The heavy chain of this antibody covers an exposed tryptophan and the loop that follows it, while the light chain rests on a mostly hydrophobic patch beside them. The target is a Nocardia protein described as a resolvase/invertase-type recombinase catalytic domain-containing protein, a family whose members cut and rejoin DNA. The binder is an antibody Fv, a paired VH and VL.

Target sequence: MGSEPTALGYLRRDVSGAQRAWDTTQIRNLAKRLGYHLLTTVEYDAATEDPVGQLISMVQAHGLEALITPTLDHLEGNAEPLVNSCDIITARPEHTYARWAIPQYDTGA
Starting binder: VH: QVQLQQSAAELARPGASVKMSCKASGYTFTNYNAHWIKQRPGQGLEWIGYINPRYGRAEYNQKFRDKTTLTADKSSSTAYMQLSSLTSEDSAVYYCARPDKKLGGFAYWGQGTLVTVSA VL: QAVVTQESALTTSPGETVTLTCRSSTGRIFFLNAGNWVQEKPDHLFTGLIGGTSNRLPGVPARFSGSLIGDKAALTITGAQTEDEAIYFCALRYGNTAVFGGGTKLTVL

Predicted structure:
Amino acid sequence: MGSEPTALGYLRRDVSGAQRAWDTTQIRNLAKRLGYHLLTTVEYDAATEDPVGQLISMVQAHGLEALITPTLDHLEGNAEPLVNSCDIITARPEHTYARWAIPQYDTGA
Amino acid sequence: QVQLQQSAAELARPGASVKMSCKASGYTFTNYNAHWIKQRPGQGLEWIGYINPRYGRAEYNQKFRDKTTLTADKSSSTAYMQLSSLTSEDSAVYYCARPDKKLGGFAYWGQGTLVTVSA
Amino acid sequence: QAVVTQESALTTSPGETVTLTCRSSTGRIFFLNAGNWVQEKPDHLFTGLIGGTSNRLPGVPARFSGSLIGDKAALTITGAQTEDEAIYFCALRYGNTAVFGGGTKLTVL
Repeated sequence: MGSEPTALGYLRRDVSGAQRAWDTTQIRNLAKRLGYHLLTTVEYDAATEDPVGQLISMVQAHGLEALITPTLDHLEGNAEPLVNSCDIITARPEHTYARWAIPQYDTGA
Repeated sequence: QVQLQQSAAELARPGASVKMSCKASGYTFTNYNAHWIKQRPGQGLEWIGYINPRYGRAEYNQKFRDKTTLTADKSSSTAYMQLSSLTSEDSAVYYCARPDKKLGGFAYWGQGTLVTVSA
Repeated sequence: QAVVTQESALTTSPGETVTLTCRSSTGRIFFLNAGNWVQEKPDHLFTGLIGGTSNRLPGVPARFSGSLIGDKAALTITGAQTEDEAIYFCALRYGNTAVFGGGTKLTVL
């Protein structure tokens, strides 16, 4: 915990719509303010297969502590599928869905 | 309203085991981890661990891993903590607490269960 | 295991601003460590005050605020009241675990 933790930005282009550039900027600014190193911002769309599985793979491959997204709508209103892999931080409103607070989500359960 | 109702005080002998309960109401039990905290007189608070009530998985402070067993019963919305091989150092008040999903923290607390270990 | 350190006691007066601090033996505290604050009043009455470093929990008076100051977590009471006389614990998150500080006894004279 002595070094700056790493986060992934995430948005769906189809959810951002016209606000995509603003959403990207907001993710970057929030990461900086909260003291995360932002690895990159991943942008998916409605055609993306298994977006949760892909995000979990990225989190695990890079040891990411958080995923930062503009609103929970980018995760279809549900932080639970990802929360046992990393914290989920939304910008609007600013909320943190932390691994220690929320029970693990299991897609087979 | 969120409530965490804990079981009654326990008086036990050294070497015995005790099991206490924390009954949740006012929220969906399986949507929140339930945390356990120990308070000895003059010693402040020690975090013991939490139970994931959905799958029955627990996370422990390593200090308490061999002392405590955390479980949950979904059907009764009740979390349990068992203390084993009791010594005088286990005499304390034990609390359950629930975090806030979005704001974090130890938002809601039970009233505590006093455990007294006496020869 | 990390050690979390708080002032053992502080004294203030009604109407004054007082700041309690919380330090990690691991060094700098990031947002990830989620400086959490809990108030203990007589007869083991515990109330959560702050979660996630700065989030005031439901029902907590606006005079309570949380922040990061330097490499510490901080609880500030702006306009202390006599009923704020209590013991204040911080808890820092380390991954899926937490460590409490020793508590600060606040006296309001």

Residues are numbered sequentially along each chain shown, not by an antibody scheme.

The target's Trp100 is the centre of the heavy-chain contact. In the starting design, heavy Tyr50 and Phe106 pack against it, and the side chains of heavy Asn33 and His35 hydrogen-bond to its backbone. Heavy Arg54 and Lys101 both form salt bridges with target Glu80. On the light chain, Phe30, Phe31 and Leu32 in CDR-L1 cover target residues that include Pro5, Leu34, Tyr36 and Ile89, and Arg93 in CDR-L3 pairs with target Asp87.

Both the complexes and the binding outcomes described here are computed, not measured. Each variant is built on the reference, the best design so far, and replaces it only if predicted to bind better.

## Heavy Tyr32Leu + light Leu32Phe

These mutations fall in CDR-H1 and CDR-L1. In the reference, heavy Tyr32 only grazes target Ala101 and Pro103, whereas light Leu32 packs against target Pro5 and Glu65.

With heavy Tyr32Leu + light Leu32Phe, the predicted affinity of the binder for the target falls sharply, and the reference is unchanged. Neither new side chain is placed with confidence in the model. Both replacements are hydrophobic, so hydrophobicity alone does not seem to be enough, but the pair cannot show which mutation does the damage.

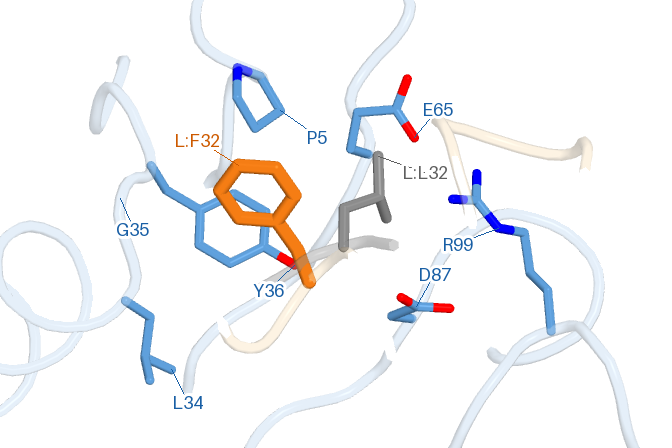
Light Leu32Phe in close-up, with the old side chain in gray, the new one in orange and target residues, including Pro5, Leu34, Tyr36 and Glu65, in blue. Dashes in these pictures mark polar contacts in a single prediction; a bond that most other predictions lack is treated as absent in the text.

## Light Arg28Ser

Light Arg28 sits in CDR-L1, at the margin of the interface, with only a marginal contact to target Met1. The mutation replaces a long, positively charged side chain with a small, neutral one.

Incorporating light Arg28Ser is predicted to reduce affinity, and the reference stays in place. Ser28 makes no lasting contact with the target. So slight a change at the interface does not explain the result.

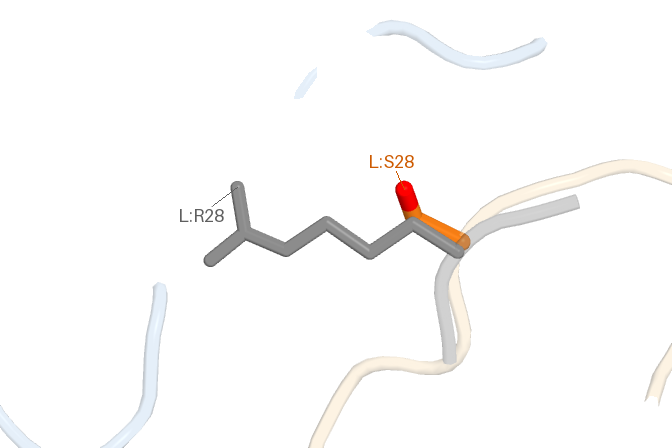
Light Arg28Ser in close-up, with no target residue near enough to be drawn.

## Heavy Tyr55Thr

Heavy Tyr55 lies in CDR-H2. It packs against target Gln104, Tyr105 and Asp106, and its side chain hydrogen-bonds to the backbone of Asp106. Threonine is smaller and has no aromatic ring.

In silico, heavy Tyr55Thr should raise affinity for the target, and this variant becomes the reference. Thr55 keeps only the packing against Asp106, but neighbouring heavy Arg54 gains a hydrogen bond to target Tyr105. The smaller side chain may leave Arg54 more room to make that contact.

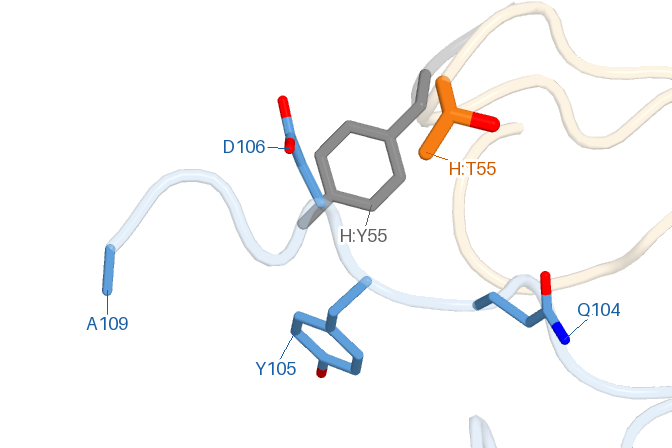
Heavy Tyr55Thr in close-up, beside target Gln104, Tyr105 and Asp106.

## Light Arg93Lys

Light Arg93, in CDR-L3, forms a salt bridge with target Asp87 and packs against target Trp100. Lysine keeps the positive charge on a differently shaped side chain.

The interaction made by the light Arg93Lys variant is predicted to lose much of its strength against the reference, which is retained. Lys93 still packs against Trp100, but the salt bridge with Asp87 is gone. Keeping the charge is evidently not enough in the model, although one lost contact does not by itself account for so large a fall.

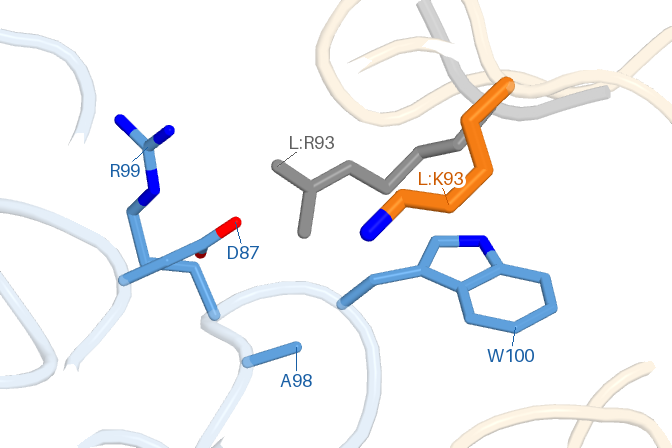
Light Arg93Lys in close-up, near target Asp87, Arg99 and Trp100.

## Light Phe31Pro

Light Phe31, in CDR-L1, sits on the hydrophobic patch, packing against target Leu34, Tyr36, Ile89 and Thr96. Proline is smaller, rigid and not aromatic.

With light Phe31Pro, the predicted affinity of the binder for the target falls, and the reference does not change. Pro31 touches only Leu34. Its neighbours compensate in part: light Phe30 now packs against Leu34, and light Leu32 packs against Gly35 and pairs with Leu34 backbone to backbone. On the heavy chain, however, Arg54 loses its contacts with Pro103 and Tyr105, and Lys102 its packing against Tyr97. The loss of the broad aromatic surface is a likely contributor.

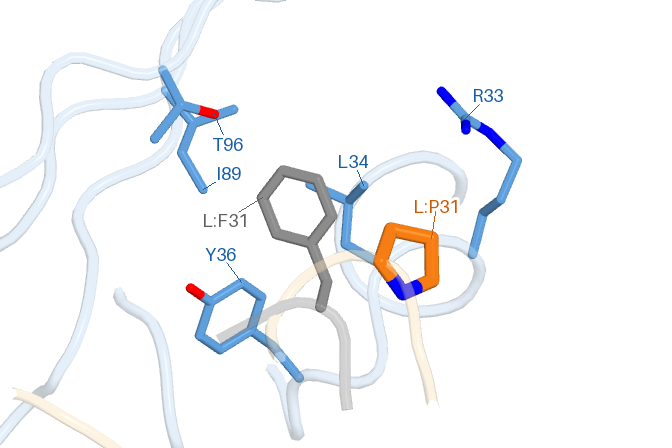
Light Phe31Pro in close-up, over target Leu34, Tyr36, Ile89 and Thr96.

## Heavy Arg54Ser

Heavy Arg54, in CDR-H2, forms a salt bridge with target Glu80, packs against Pro103 and Tyr105, and hydrogen-bonds to Tyr105. Serine is short and uncharged.

Incorporating heavy Arg54Ser is expected to reduce affinity, so the reference is kept. Ser54 has only a faint contact with Pro103. Packing by heavy Pro53 on Pro103, heavy Thr55 on Asp106 and light Phe31 on Ile89 also disappears, while light Asn36 gains contact with Trp100. The probable main cost is the loss of a positive charge opposite Glu80.

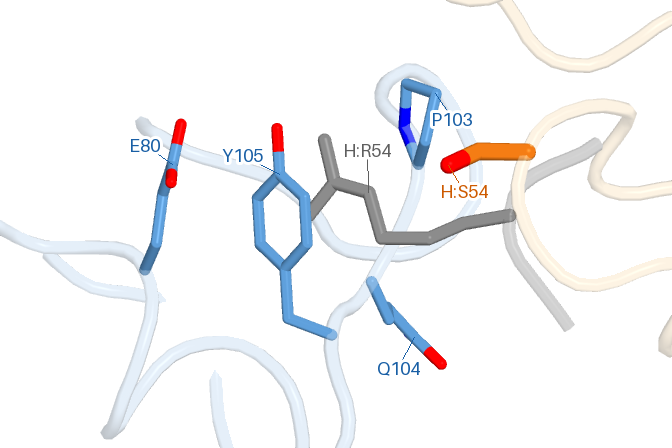
Heavy Arg54Ser in close-up, facing target Glu80, Pro103, Gln104 and Tyr105.

## Light Phe31Ile

This mutation returns to light Phe31 and its contacts with target Leu34, Tyr36, Ile89 and Thr96. Isoleucine is hydrophobic, like phenylalanine, but has no aromatic ring.

In silico, light Phe31Ile should lower affinity for the target by a wide margin, and the reference stands. The model does not settle on a reliable position for Ile31. Along with the proline variant, this suggests that the patch calls for an aromatic side chain and not merely a hydrophobic one.

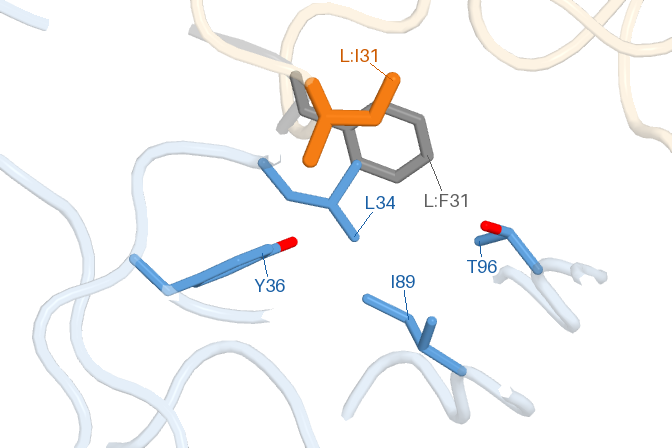
Light Phe31Ile in close-up, against target Leu34, Tyr36, Ile89 and Thr96.

## Heavy Tyr32Asp

Heavy Tyr32, in CDR-H1, still has only light contact with target Ala101 and Pro103. Aspartate replaces its large aromatic ring with a small, negatively charged side chain.

The interaction made by the heavy Tyr32Asp variant is predicted to lose strength against the reference, which remains as it was. Yet Asp32 packs against Ala101 and hydrogen-bonds to the backbone of Ile102. Heavy Asn31 and Asn52 also gain contacts, with Gln104 and Ile102, while heavy Asn33 loses its contacts with Ala101 and Pro103. This exchange does not clearly explain the decline, though loss of the aromatic ring may play a part.

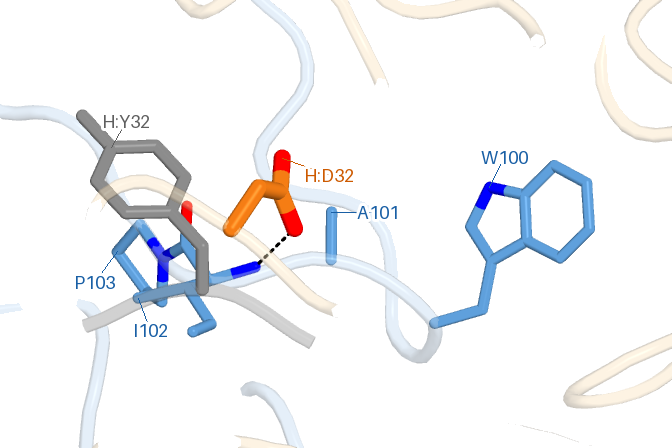
Heavy Tyr32Asp in close-up, near target Trp100, Ala101, Ile102 and Pro103.

## Light Asn96Glu

Light Asn96, in CDR-L3, lies at the edge of target Arg99 and Trp100, with little contact to either. Glutamate brings a negative charge close to the positively charged Arg99.

With light Asn96Glu, the predicted affinity of the binder for the target falls, and the reference is not replaced. The expected salt bridge does form, and Glu96 packs against Arg99, but light Leu32 loses its packing against Pro5. The contacts do not show why a favorable charge pair is outweighed.

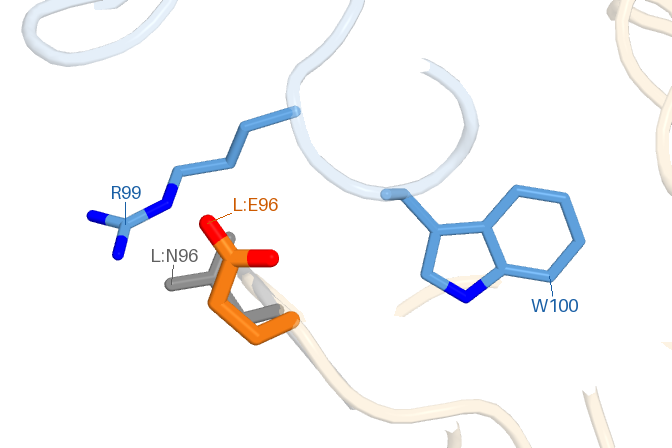
Light Asn96Glu in close-up, beside target Arg99 and Trp100.

## Heavy Tyr32Glu

Glutamate now takes the place of heavy Tyr32, whose contacts with target Ala101 and Pro103 are slight. It carries the same charge as aspartate on a longer side chain.

Incorporating heavy Tyr32Glu is predicted to reduce affinity, leaving the reference unchanged. Glu32 touches the same two residues just as lightly, so the contacts offer no explanation. As with aspartate, the missing aromatic ring is a possible cause.

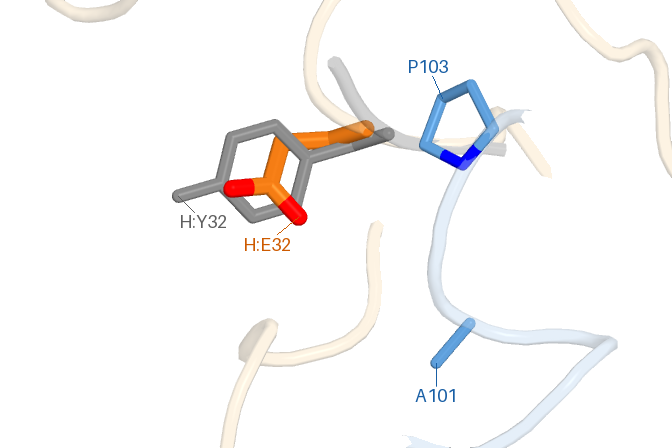
Heavy Tyr32Glu in close-up, near target Ala101 and Pro103.

## Heavy Phe106Asn + light Phe31Ile

Heavy Phe106, in CDR-H3, packs against target Trp100. Light Phe31 covers Leu34, Tyr36, Ile89 and Thr96. Both aromatic residues are replaced here, one by a polar side chain and one by an aliphatic one.

In silico, heavy Phe106Asn + light Phe31Ile should lower affinity for the target substantially, and the reference holds. Neither new residue has a dependable position in the model. Because light Phe31Ile alone gives a similarly large predicted loss, the effect of heavy Phe106Asn cannot be judged.

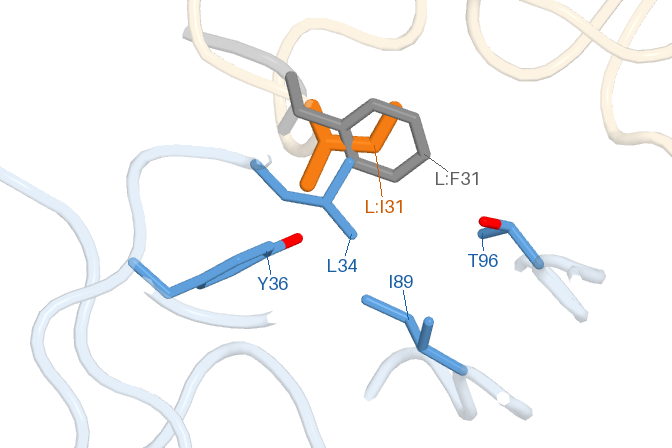
Light Phe31Ile in the double variant, over target Leu34, Tyr36, Ile89 and Thr96.

## Heavy Lys101Ser + heavy Gly104Asn

Both mutations lie in CDR-H3. Lys101 forms a salt bridge with target Glu80 and packs against Ile102, while Gly104 has no lasting contact with the target.

The interaction made by the heavy Lys101Ser + heavy Gly104Asn variant is predicted to gain strength over the reference, and the variant takes its place. The binder shifts on the target. Ser101 packs against Gln104, and Asn104 lies near Thr96, Ala98, Trp100 and Ala101 without firm contact. Heavy Asn33 exchanges its contacts with Ala101 and Pro103 for packing against Ile102, where heavy Asn52 joins it, and the backbone of heavy Asn31 hydrogen-bonds to Gln104. The new contacts may outweigh the lost salt bridge, but the two mutations cannot be credited separately.

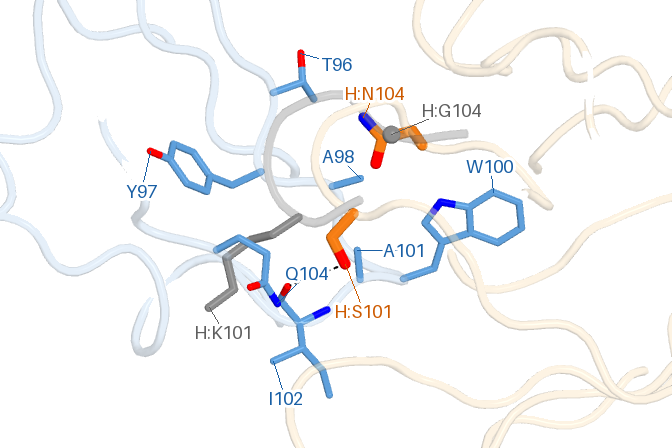
Heavy Lys101Ser + heavy Gly104Asn in close-up, among target Thr96, Trp100, Ala101, Ile102 and Gln104.

## Heavy Pro99Val

Heavy Pro99, at the start of CDR-H3, has no lasting contact with the target in the shifted reference. Valine is also hydrophobic, but lacks proline's ring.

With heavy Pro99Val, the predicted affinity of the binder for the target rises, and this variant becomes the reference. Val99 packs against Trp100. Heavy Asn104 now hydrogen-bonds to Trp100 and to the backbone of Thr96, and light Leu32 packs against Pro5, while heavy His35 loses its packing against Trp100. The added hydrophobic contact with Trp100 is a plausible source of the gain.

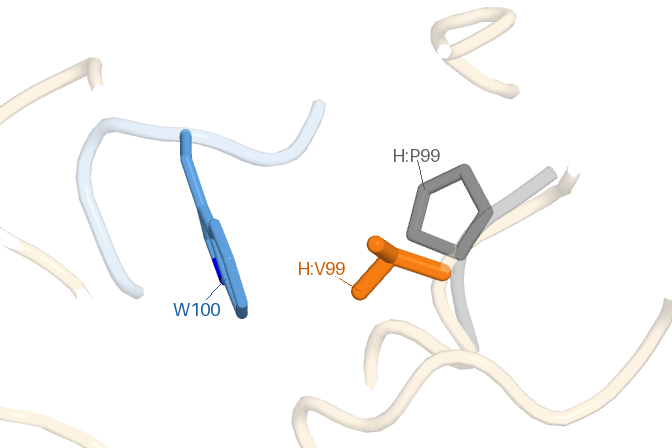
Heavy Pro99Val in close-up, against target Trp100.

## Heavy His35Phe

Heavy His35, in CDR-H1, is now only marginally in contact with target Trp100. Phenylalanine offers a more hydrophobic aromatic ring.

Incorporating heavy His35Phe is not expected to alter affinity appreciably, and the reference is kept. Phe35 does pack against Trp100, but heavy Asn104 loses its hydrogen bond to the backbone of Thr96. The gain and the loss may roughly cancel.

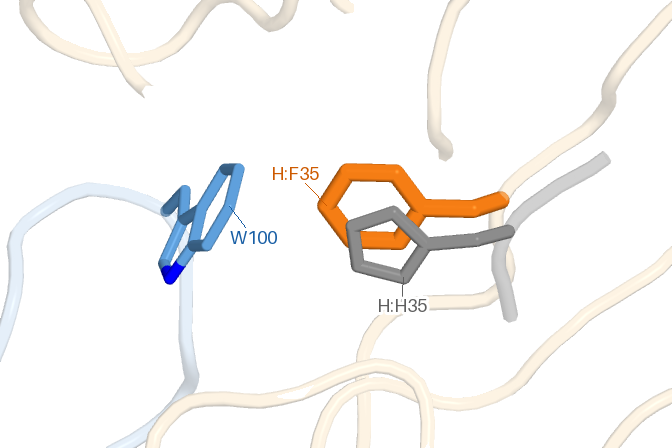
Heavy His35Phe in close-up, beside target Trp100.

## Light Leu32His

Light Leu32, in CDR-L1, packs against target Pro5 and Glu65. Histidine is more polar and carries an aromatic ring.

In silico, light Leu32His should lower affinity for the target markedly, and the reference is unchanged. His32 turns to Tyr36 and gives up both Pro5 and Glu65, while heavy His35 regains packing against Trp100. Loss of leucine's hydrophobic contact with Pro5 is a likely part of the cost.

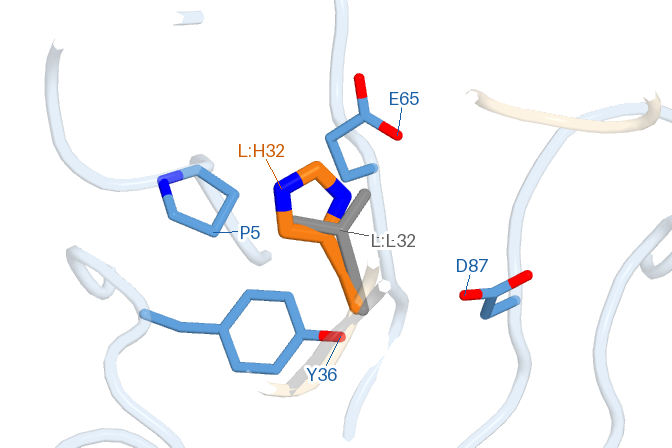
Light Leu32His in close-up, near target Pro5, Tyr36 and Glu65.

## Light Arg93Ala

Light Arg93 again forms a salt bridge with target Asp87 and packs against Trp100, but it also lies close to Arg99, which has the same charge. Alanine removes both the charge and most of the side chain.

The interaction made by the light Arg93Ala variant is predicted to keep about the strength of the reference, which is not replaced. Ala93 still touches Trp100, and heavy His35 packs there too, but light Ala98 loses its packing and heavy Asn104 its hydrogen bond to that residue. Relief from the like charge of Arg99 may offset the lost salt bridge. Lysine, tested in an earlier reference, loses the bridge but keeps the charge.

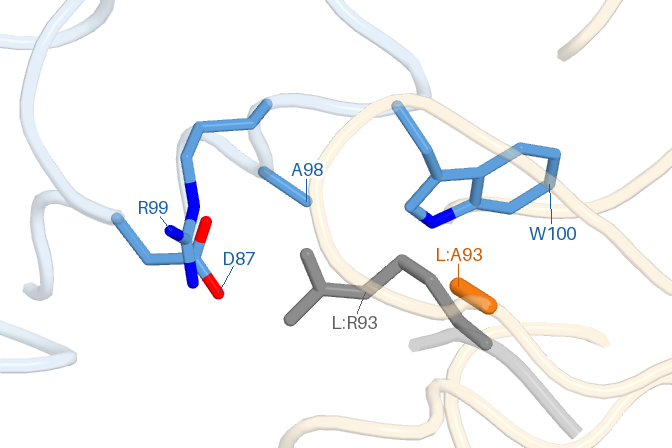
Light Arg93Ala in close-up, near target Asp87, Arg99 and Trp100.

## The final design and what the target favors

The best design overall carries heavy Tyr55Thr, Pro99Val, Lys101Ser and Gly104Asn, and is predicted to bind far better than the starting design.

Final binder: VH: QVQLQQSAAELARPGASVKMSCKASGYTFTNYNAHWIKQRPGQGLEWIGYINPRTGRAEYNQKFRDKTTLTADKSSSTAYMQLSSLTSEDSAVYYCARVDSKLNGFAYWGQGTLVTVSA VL: QAVVTQESALTTSPGETVTLTCRSSTGRIFFLNAGNWVQEKPDHLFTGLIGGTSNRLPGVPARFSGSLIGDKAALTITGAQTEDEAIYFCALRYGNTAVFGGGTKLTVL

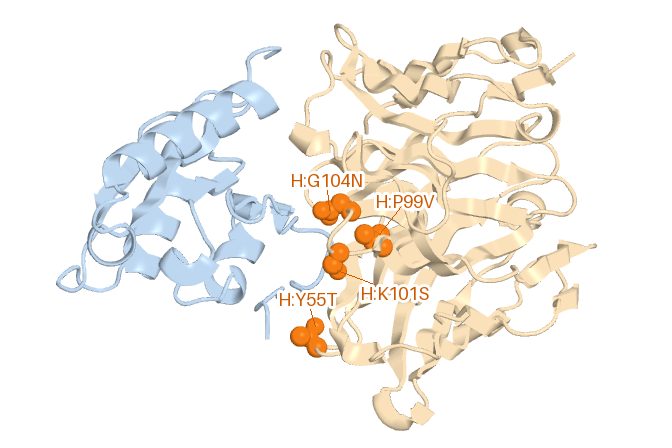
The whole final complex, with the target in pale blue, the binder in pale orange and the side chains that differ from the start as orange spheres.

The predictions favor a binder that surrounds target Trp100 with hydrophobic and aromatic side chains. Heavy Tyr50, Val99 and Phe106 do this in the final model. Valine is preferred to proline at heavy 99, whereas a larger aromatic at heavy 35 brings no clear benefit. Nearby, heavy Ser101 and Asn104 supply polar contacts to Ile102, Thr96 and Trp100, though their separate contributions remain unknown.

Heavy 54 appears to need a positive charge facing Glu80, and a smaller residue beside it, at heavy 55, is favored. Heavy 32 is best left as tyrosine: both acids are predicted to weaken binding, and leucine has been tried only with a second mutation.

On the light chain, position 31 calls for an aromatic residue over Leu34, since neither proline nor isoleucine substitutes well. Position 32 favors leucine against Pro5 and Glu65; histidine is predicted to be costly, while phenylalanine is untested alone. At light 93, arginine and alanine are about equal in the later reference, but lysine is best avoided.

Finally, an added contact is no guarantee of a gain. Aspartate at heavy 32 and glutamate at light 96 both make new polar contacts with the target, and both are predicted to weaken binding.